The binder covers a polar surface on a bacterial AAA family ATPase: a short, largely acidic stretch running from a strand through a loop into a helix, bordered by arginine and glutamine side chains from neighboring helices. The binder is a nanobody, and both chains are numbered sequentially, without an antibody numbering scheme.

Target sequence: MDKPRHLHTKIEQLLAMFPVVALIGSRQCGKSTLVKQVRPNWKYYDLESPDDYQLISRDPVSFFALNSQQLIIDEAQQYPDVFKVLRGVIDNERHTKGRFLLTGSSSPSIVKGITESLAGRIATVEMSPFKQTEYYARV

Starting nanobody: DVQLQASGGGSVQAGGSLRLSCVASQNLSDDWRLGWYRQVPGSQRERVALIHKGKTAYAGSVEGRFTISRDNAKNSIYLQMNNLKPEDSAVYYCRALLDDEYWGQGTQVTVSS

Structure prediction before any mutation:
Amino acid sequence: MDKPRHLHTKIEQLLAMFPVVALIGSRQCGKSTLVKQVRPNWKYYDLESPDDYQLISRDPVSFFALNSQQLIIDEAQQYPDVFKVLRGVIDNERHTKGRFLLTGSSSPSIVKGITESLAGRIATVEMSPFKQTEYYARV
Amino acid sequence: DVQLQASGGGSVQAGGSLRLSCVASQNLSDDWRLGWYRQVPGSQRERVALIHKGKTAYAGSVEGRFTISRDNAKNSIYLQMNNLKPEDSAVYYCRALLDDEYWGQGTQVTVSS
């Protein structure tokens, strides 16, 4: 079990190895805060924001044509079709790592999206619902 | 601790309309993300409408047919559902989110062809 002061370093390592890293856990576990600390200069979109949701979901192919890397998508389970779109975006430049950082709640829809669309392209970090100090990383 | 009470479901023929209501036990400021979700047994609960700070968004399957609104004086959230289709049949849940997430108990909508 990794210590919480190393979670930033763990995410950095995984971003060097995979095109996408996902932080999975309950809303109160600090996922959004952590991803903004790890990548403070990346574009940030929150799928719990109506404007951000509409911008991405209205034409996701065009959106990712203009936003193909250095992007944080928060609460990705709110638009599960995003995982299929991301697969296509990633496969156009499969050698490029560290392009996307996702967060989401532990839910069947986010698990299904990852396993069906992003297998081999994504590393998942699960955050404890009780404390940010207890984390489990899965590849 | 917020309590949400959903109502307004029922049976209606295709092409009909229903208006769902959700009453909150306390006043919800504009900072709250309010939404309507639906679930068919055996499937995932899906968001159909979202309202936050006066902005709205809809799932593509309901856009143009459903309208989310709120009435702060009545602590209420509404979903106006027009031109209903059999695939809209589900249990509908209201949801309120700020720091914590709260759900209504659900109201059944059944659309017959």
């Amino acid at each position: 079990m990794d210590k919480p002061r190393h979670l930033h370093t763990k995410i950095e390592q995984l971003l060097a190895m995979f095109p996408v890293v996902a932080l999975i856990g309950s809303r109160q576990c600090g996922k959004s805060t952590l991803v903004k600390q790890v990548r403070p200069n990346w574009k940030y979109y929150d799928l719990e924001s109506p404007d951000d949701y509409q911008l991405i979901s209205r034409d996701p192919v065009s959106f990712f044509a203009l936003n193909s890397q250095q992007l944080i998508i928060d609460e990705a389970q709110q638009y599960p079709d995003v995982f299929k779109v991301l697969r296509g975006v990633i496969d156009n430049e499969r050698h490029t790592k560290g392009r996307f950082l996702l967060t989401g709640s532990s839910s069947p829809s986010i698990v299904k999206g990852i396993t069906e669309s992003l297998a081999g392209r994504i590393a998942t970090v699960e955050m404890s619902p009780f404390k940010q100090t207890e984390y489990y990383a899965r590849v | 601790d917020v309590q949400l009470q959903a109502s307004g479901g029922g049976s209606v023929q295709a092409g009909g309309s229903l208006r769902l209501s959700c009453v909150a036990s306390q006043n919800l400021s504009d900072d709250w993300r309010l939404g309507w979700y639906r679930q068919v047994p055996g499937s995932q609960r899906e968001r159909v409408a979202l309202i936050h700070k006066g902005k709205t968004a809809y799932a593509g399957s309901v856009e143009g047919r459903f309208t989310i609104s709120r009435d702060n004086a009545k602590n209420s959230i509404y979903l106006q559902m027009n031109n209903l289709k059999p695939e809209d049949s589900a249990v509908y849940y209201c949801r309120a989110l700020l720091d914590d997430e709260y759900w209504g108990q659900g109201t059944q909508v059944t659309v017959s062809s």

All structures and binding changes here are computed rather than measured. In the starting model, binder R33, R47 and R95 form salt bridges with target D46 and E48. Binder L50, H52, K55 and A57, all in CDR2, gather around target P50, while CDR3 reaches target R27 and Q28. Each trial makes replacements in the parent, the best design so far, and is judged against it.

In trial 1, introducing L50Y/L97N is predicted to impair binding severely. In the parent, binder L50 rests against target E48 and P50, and binder L97 against target R27 and E48. The variant has no reliable modelled pose. A bulkier ring at one site and a polar amide at the other may both disturb the nonpolar packing.

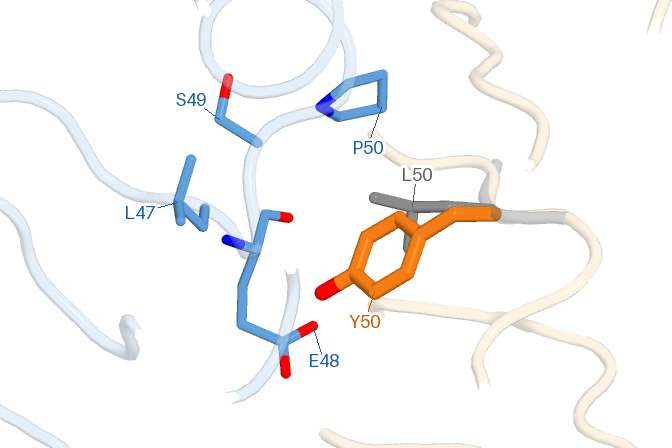
L50Y laid onto the parent's pose near target E48 and P50, with the old side chain gray, the new one orange and target residues blue. Only one of the repeated predictions is pictured each time, with dashes for its possible hydrogen bonds; the text follows the consensus of the predictions, so the two can differ.

With L50I/L97N in place, the trial 2 binder is expected to fall far short of the parent. Again no convincing complex emerges. Isoleucine keeps leucine's size and nonpolar character but branches closer to the backbone. L97N, shared with trial 1, could account for both losses, although it is never tested alone.

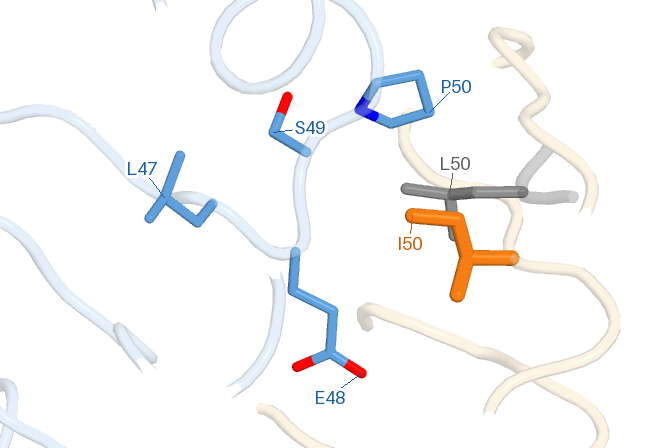
L50I beside target L47, E48, S49 and P50.

R95N/L97G, in trial 3, renders the binder much less potent in the prediction. Both CDR3 positions contact target E48 in the parent, and the variant cannot be placed with confidence. Asparagine lacks the charge for the R95 salt bridge, and glycine has no side chain to take over the packing of L97.

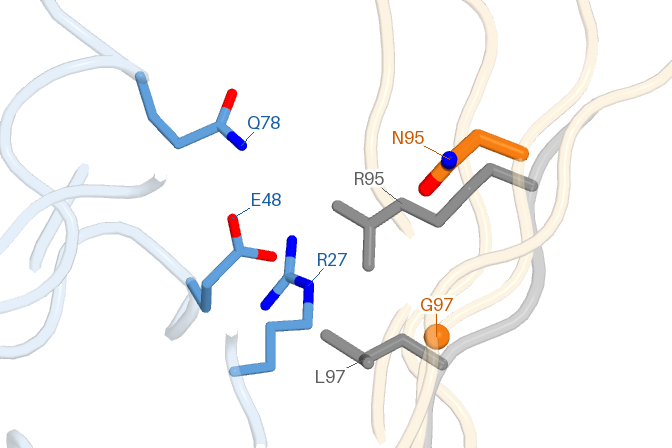
R95N/L97G near target R27, E48 and Q78.

Trial 4 introduces A57G/L98E, which sharply weakens predicted binding. The methyl group of binder A57 lies against target P50, whereas binder L98 only grazes target R27. Glycine removes that methyl and may loosen the backbone. Glutamate might seem a good partner for R27, but no dependable pose is found to support such a pairing.

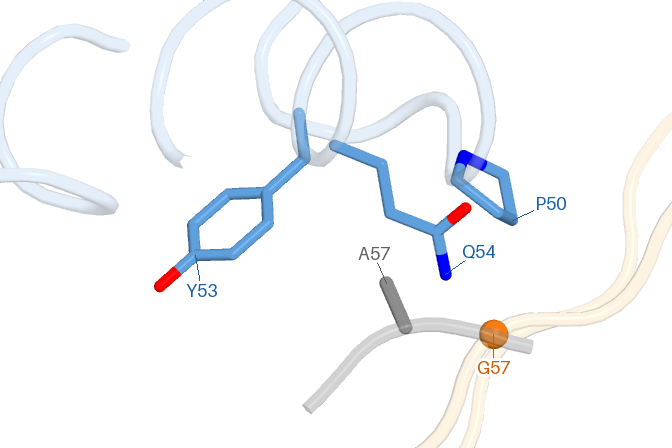
A57G near target P50, Y53 and Q54.

With Y58V/L98F, the trial 5 binder is predicted to outbind the parent. Binder Y58 brushes target Y53 and Q54, and valine keeps only the light touch on Y53. Binder F98 makes no consistent contact, giving up leucine's faint one with target R27, and binder R95 now lies near that like-charged arginine. These contacts do not explain the gain. Both replacements are carried forward in the new parent.

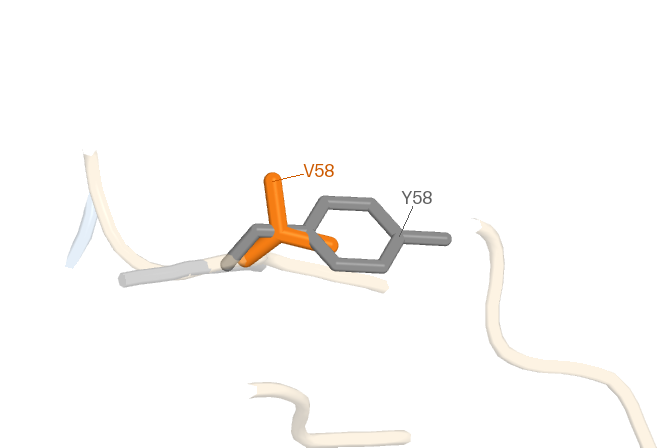
Y58V, with no target residue close enough to be drawn.

In trial 6, L50W/L97I makes the binder far weaker in the model. Binder W50 hydrogen-bonds to the backbone of target E48 and packs against P50 and Y53, but gives up leucine's packing on E48 and S49. Binder I97 keeps target R27 and loses E48.

Elsewhere, binder T56 and A57 gain contacts with target Q54. However, binder R47 loses its salt bridge to target E48, R33 its hydrogen bond to the E48 backbone, and D99 its backbone hydrogen bond to target Q28. The new contacts apparently cannot make up for a loosened hold on E48.

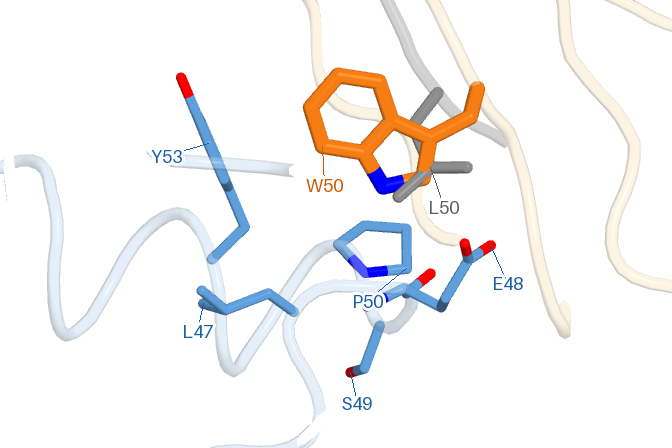
L50W beside target E48, S49, P50 and Y53.

When R33S/K55Y is introduced in trial 7, predicted binding drops steeply. In the parent, binder R33 pairs with target D46 and both packs against E48 and hydrogen-bonds to its backbone, while binder K55 pairs with target D51. The variant finds no settled pose, plausibly because neither serine nor tyrosine supplies the positive charge those carboxylates favor.

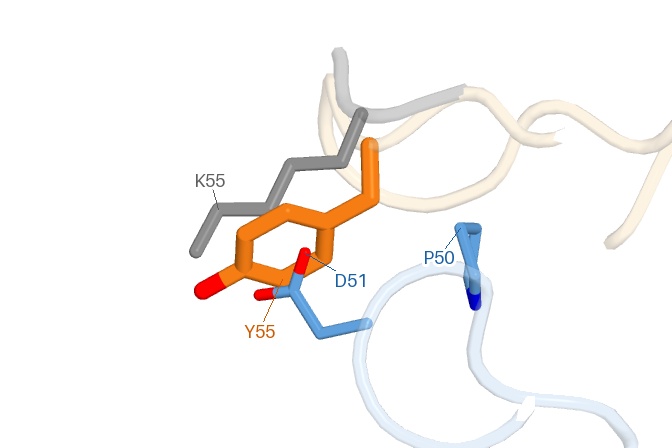
K55Y laid onto the parent's pose beside target P50 and D51.

With R33E/L50Y in place, the trial 8 binder is expected to underperform the parent by a wide margin. Its placement is uncertain. Glutamate at binder position 33 would face target D46 and E48 with a like charge, and tyrosine may crowd the space that L50 fills against target E48, S49 and P50.

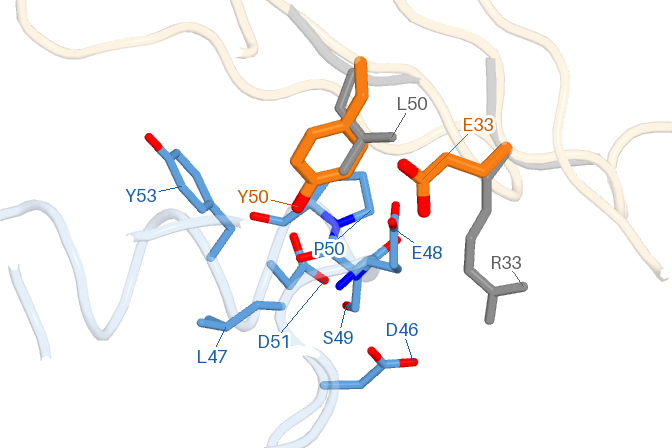
R33E/L50Y laid onto the parent's pose near target D46, E48 and P50.

A57V/V58E, in trial 9, leaves the binder with much lower predicted potency and no trustworthy pose. Valine adds bulk where binder A57 meets target P50, and glutamate puts a charge where binder V58 skims target Y53. Together with trial 4, this suggests a close fit for alanine, though a second replacement clouds each comparison.

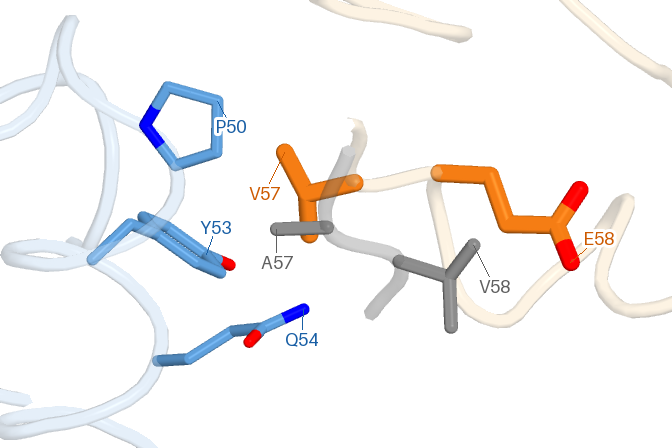
A57V/V58E near target P50, Y53 and Q54.

Introducing H52K/A57G in trial 10 greatly impairs modelled binding. Both original side chains lie against target P50, and the variant yields no credible complex. Lysine's charge might suit the acidic neighborhood, but its flexible chain may cover proline less well than a histidine ring, especially with the alanine methyl gone.

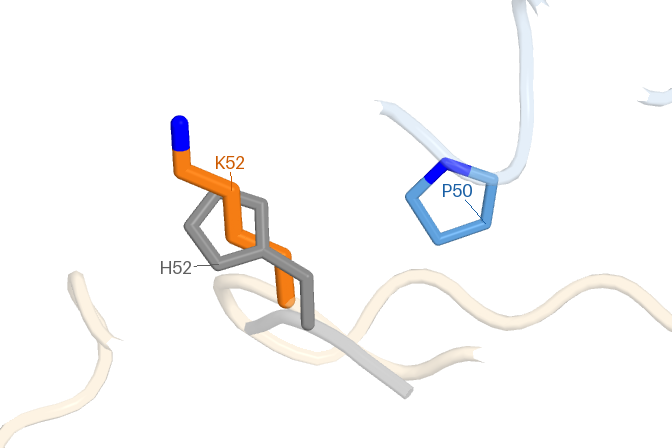
H52K beside target P50.

Carrying K55Y/T56Y, the trial 11 binder is predicted to trail far behind the parent. No pose is well supported. Binder T56 has only glancing contact with target P50 and Q54, so it has little to lose. The likelier cost is at binder position 55, where tyrosine cannot form lysine's salt bridge with target D51.

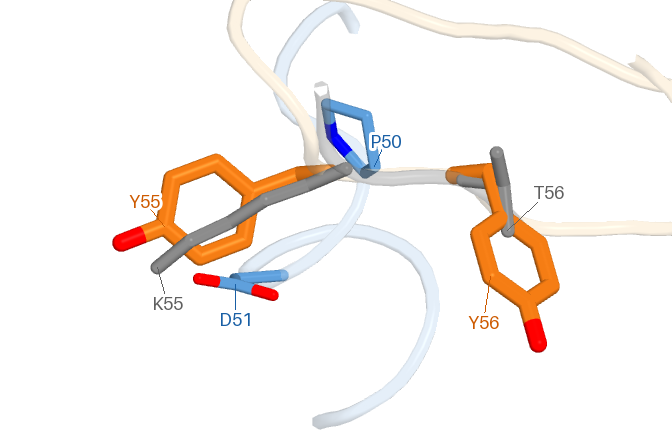
K55Y/T56Y laid onto the parent's pose near target P50 and D51.

K55G/R95D, in trial 12, renders the binder much less potent by prediction, and its position on the target is unresolved. Glycine removes the binder's salt bridge to target D51 and the accompanying packing. Aspartate at binder position 95 could ease repulsion from target R27, but would oppose target E48, the arginine's former partner.

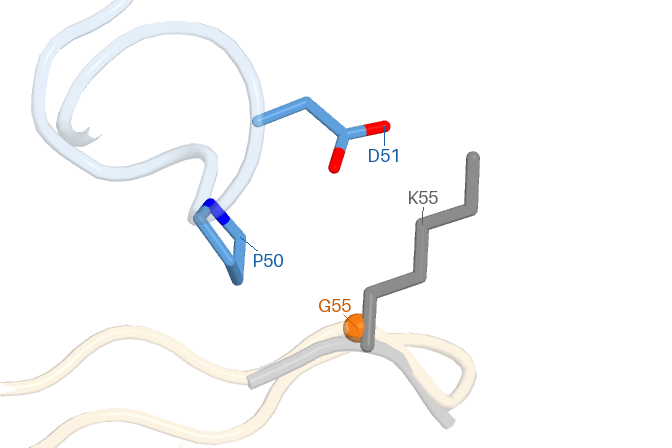
K55G laid onto the parent's pose beside target P50 and D51.

In trial 13, R33G/L50Y is predicted to damage binding heavily. Glycine strips away the side chain that links the binder to target D46 and E48, while tyrosine again displaces the leucine next to target P50. No firm pose results. Serine, glutamate and glycine at position 33 all lack arginine's reach and positive charge, a possible common cause.

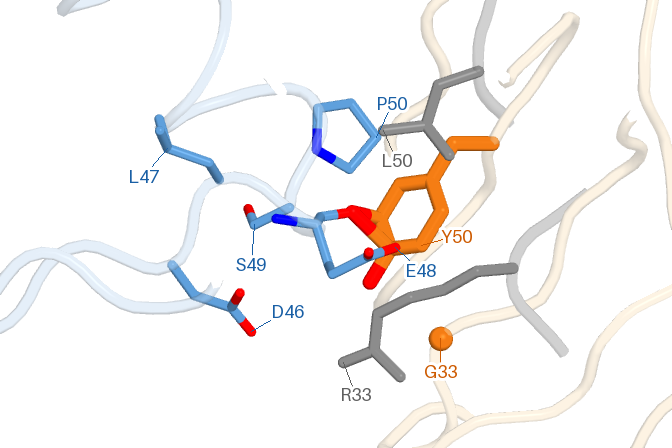
R33G/L50Y near target D46, E48 and P50.

With L50P/L97Y in place, the trial 14 binder is expected to bind far more weakly than the parent. The model offers no reliable arrangement. Proline may distort the binder's backbone where L50 meets target E48 through P50, and tyrosine may be too large for the place L97 occupies against target R27 and E48.

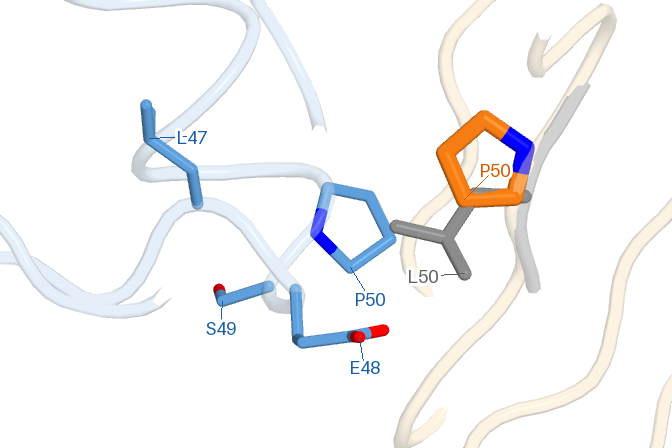
L50P beside target L47, E48, S49 and P50.

K55R/T56F, in trial 15, makes the binder more potent in the prediction. Binder R55 keeps the salt bridge with target D51 and the packing on P50, though it no longer packs on D51. Binder F56, like threonine, only brushes target P50 and Q54. Meanwhile, binder R47 and L50 gain packing against target Y53. A small settling of the interface, with the charge pair preserved, may explain the gain, but neither replacement can take sole credit. Both pass into the new parent.

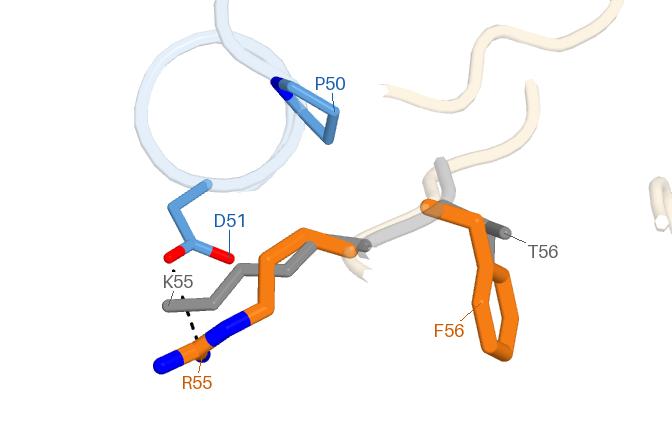
K55R/T56F near target P50 and D51.

Trial 16 introduces R55F/F98L, which strongly impairs predicted binding. No dependable pose remains. Binder F98 has no lasting target contact, and leucine is the starting residue there, although the reversal may undo some of the trial 5 gain. The clearer chemical loss is at binder position 55: phenylalanine might cover target P50 but cannot pair with D51.

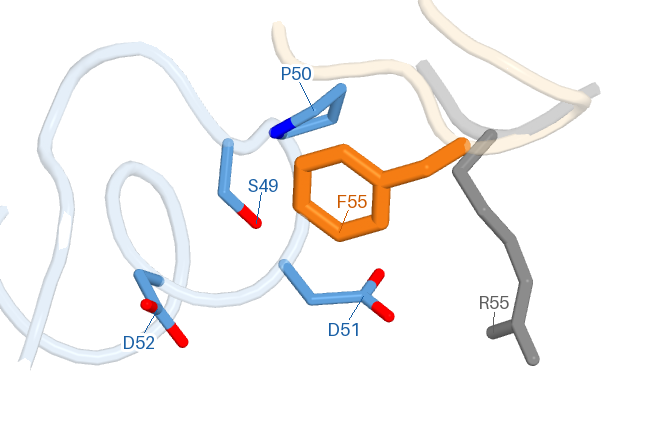
R55F laid onto the parent's pose near target P50 and D51.

With R55E/F56L, the trial 17 binder is predicted to fall well below the parent. It adopts a different pose. Binder E55 packs against target K43 and forms a salt bridge with it, leaving P50 and D51, while binder L56 lightly touches target L66 instead of P50 and Q54. Repulsion from D51 may drive the move, and the new salt bridge evidently does not compensate.

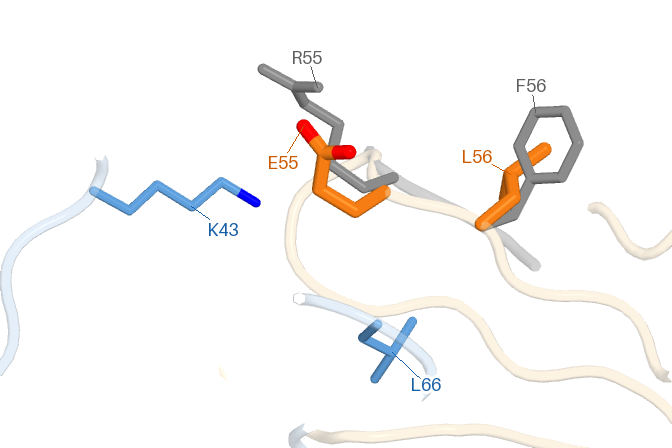
R55E/F56L near target K43 and L66, with the old binder laid onto the new pose.

In trial 18, V58I/D99E greatly lowers the binder's expected potency. Each replacement adds just one carbon, yet the pose shifts. Binder I58 loses valine's light contact with target Y53, and the backbone hydrogen bond at binder position 99 moves from target Q28 to target R58. Binder R47 and L50 no longer pack on target Y53, nor binder L97 on target E48. This lost packing probably contributes, though which replacement causes the shift is unclear.

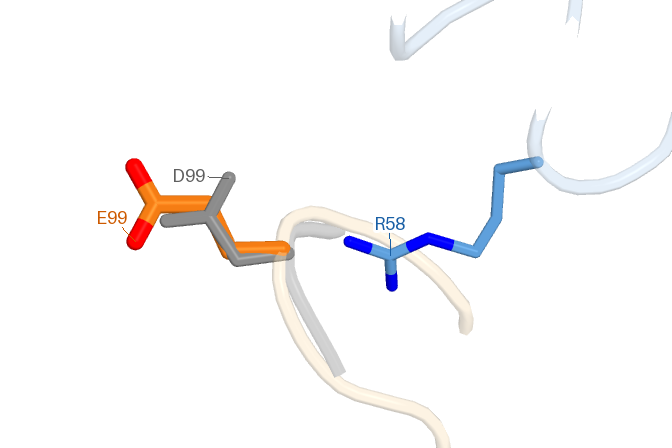
D99E near target R58, with the old binder laid onto the new pose.

The best design overall is the trial 15 variant, carrying K55R/T56F/Y58V/L98F. It is predicted to bind far better than the starting nanobody, with moderate confidence in its modelled interface.

Final nanobody: DVQLQASGGGSVQAGGSLRLSCVASQNLSDDWRLGWYRQVPGSQRERVALIHKGRFAVAGSVEGRFTISRDNAKNSIYLQMNNLKPEDSAVYYCRALFDDEYWGQGTQVTVSS

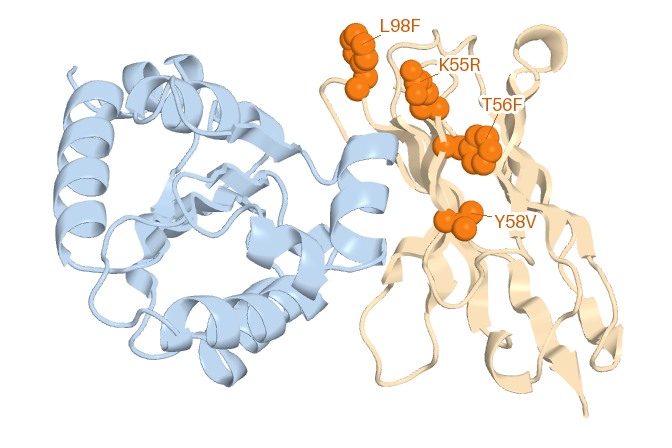
The final complex, with the target pale blue, the binder pale orange and the side chains that differ from the start as orange spheres.

For this target, the predictions favor positive charges facing the acidic stretch: binder R33 for target D46, binder R47 and R95 for target E48, and arginine or lysine at binder position 55 for target D51. They also favor close packing from moderately sized side chains, with binder L50, H52 and A57 around target P50, and binder L97 against target R27 and E48. Polar contacts, mostly untested, complete the rim: binder Y37, Q44 and E63 meet target Q78, S109 and R58 respectively, and binder D99 and D100 hydrogen-bond to target Q28.

The models argue against removing or reversing the positive charges, reshaping binder L50, A57 or L97, or gaining a new contact at the expense of those with target E48. Both predicted improvements preserve the salt bridges and alter lightly engaged binder positions, 56, 58 and 98, although other variants involving those positions fare poorly. Because every trial pairs replacements, these preferences for individual residues remain inferences.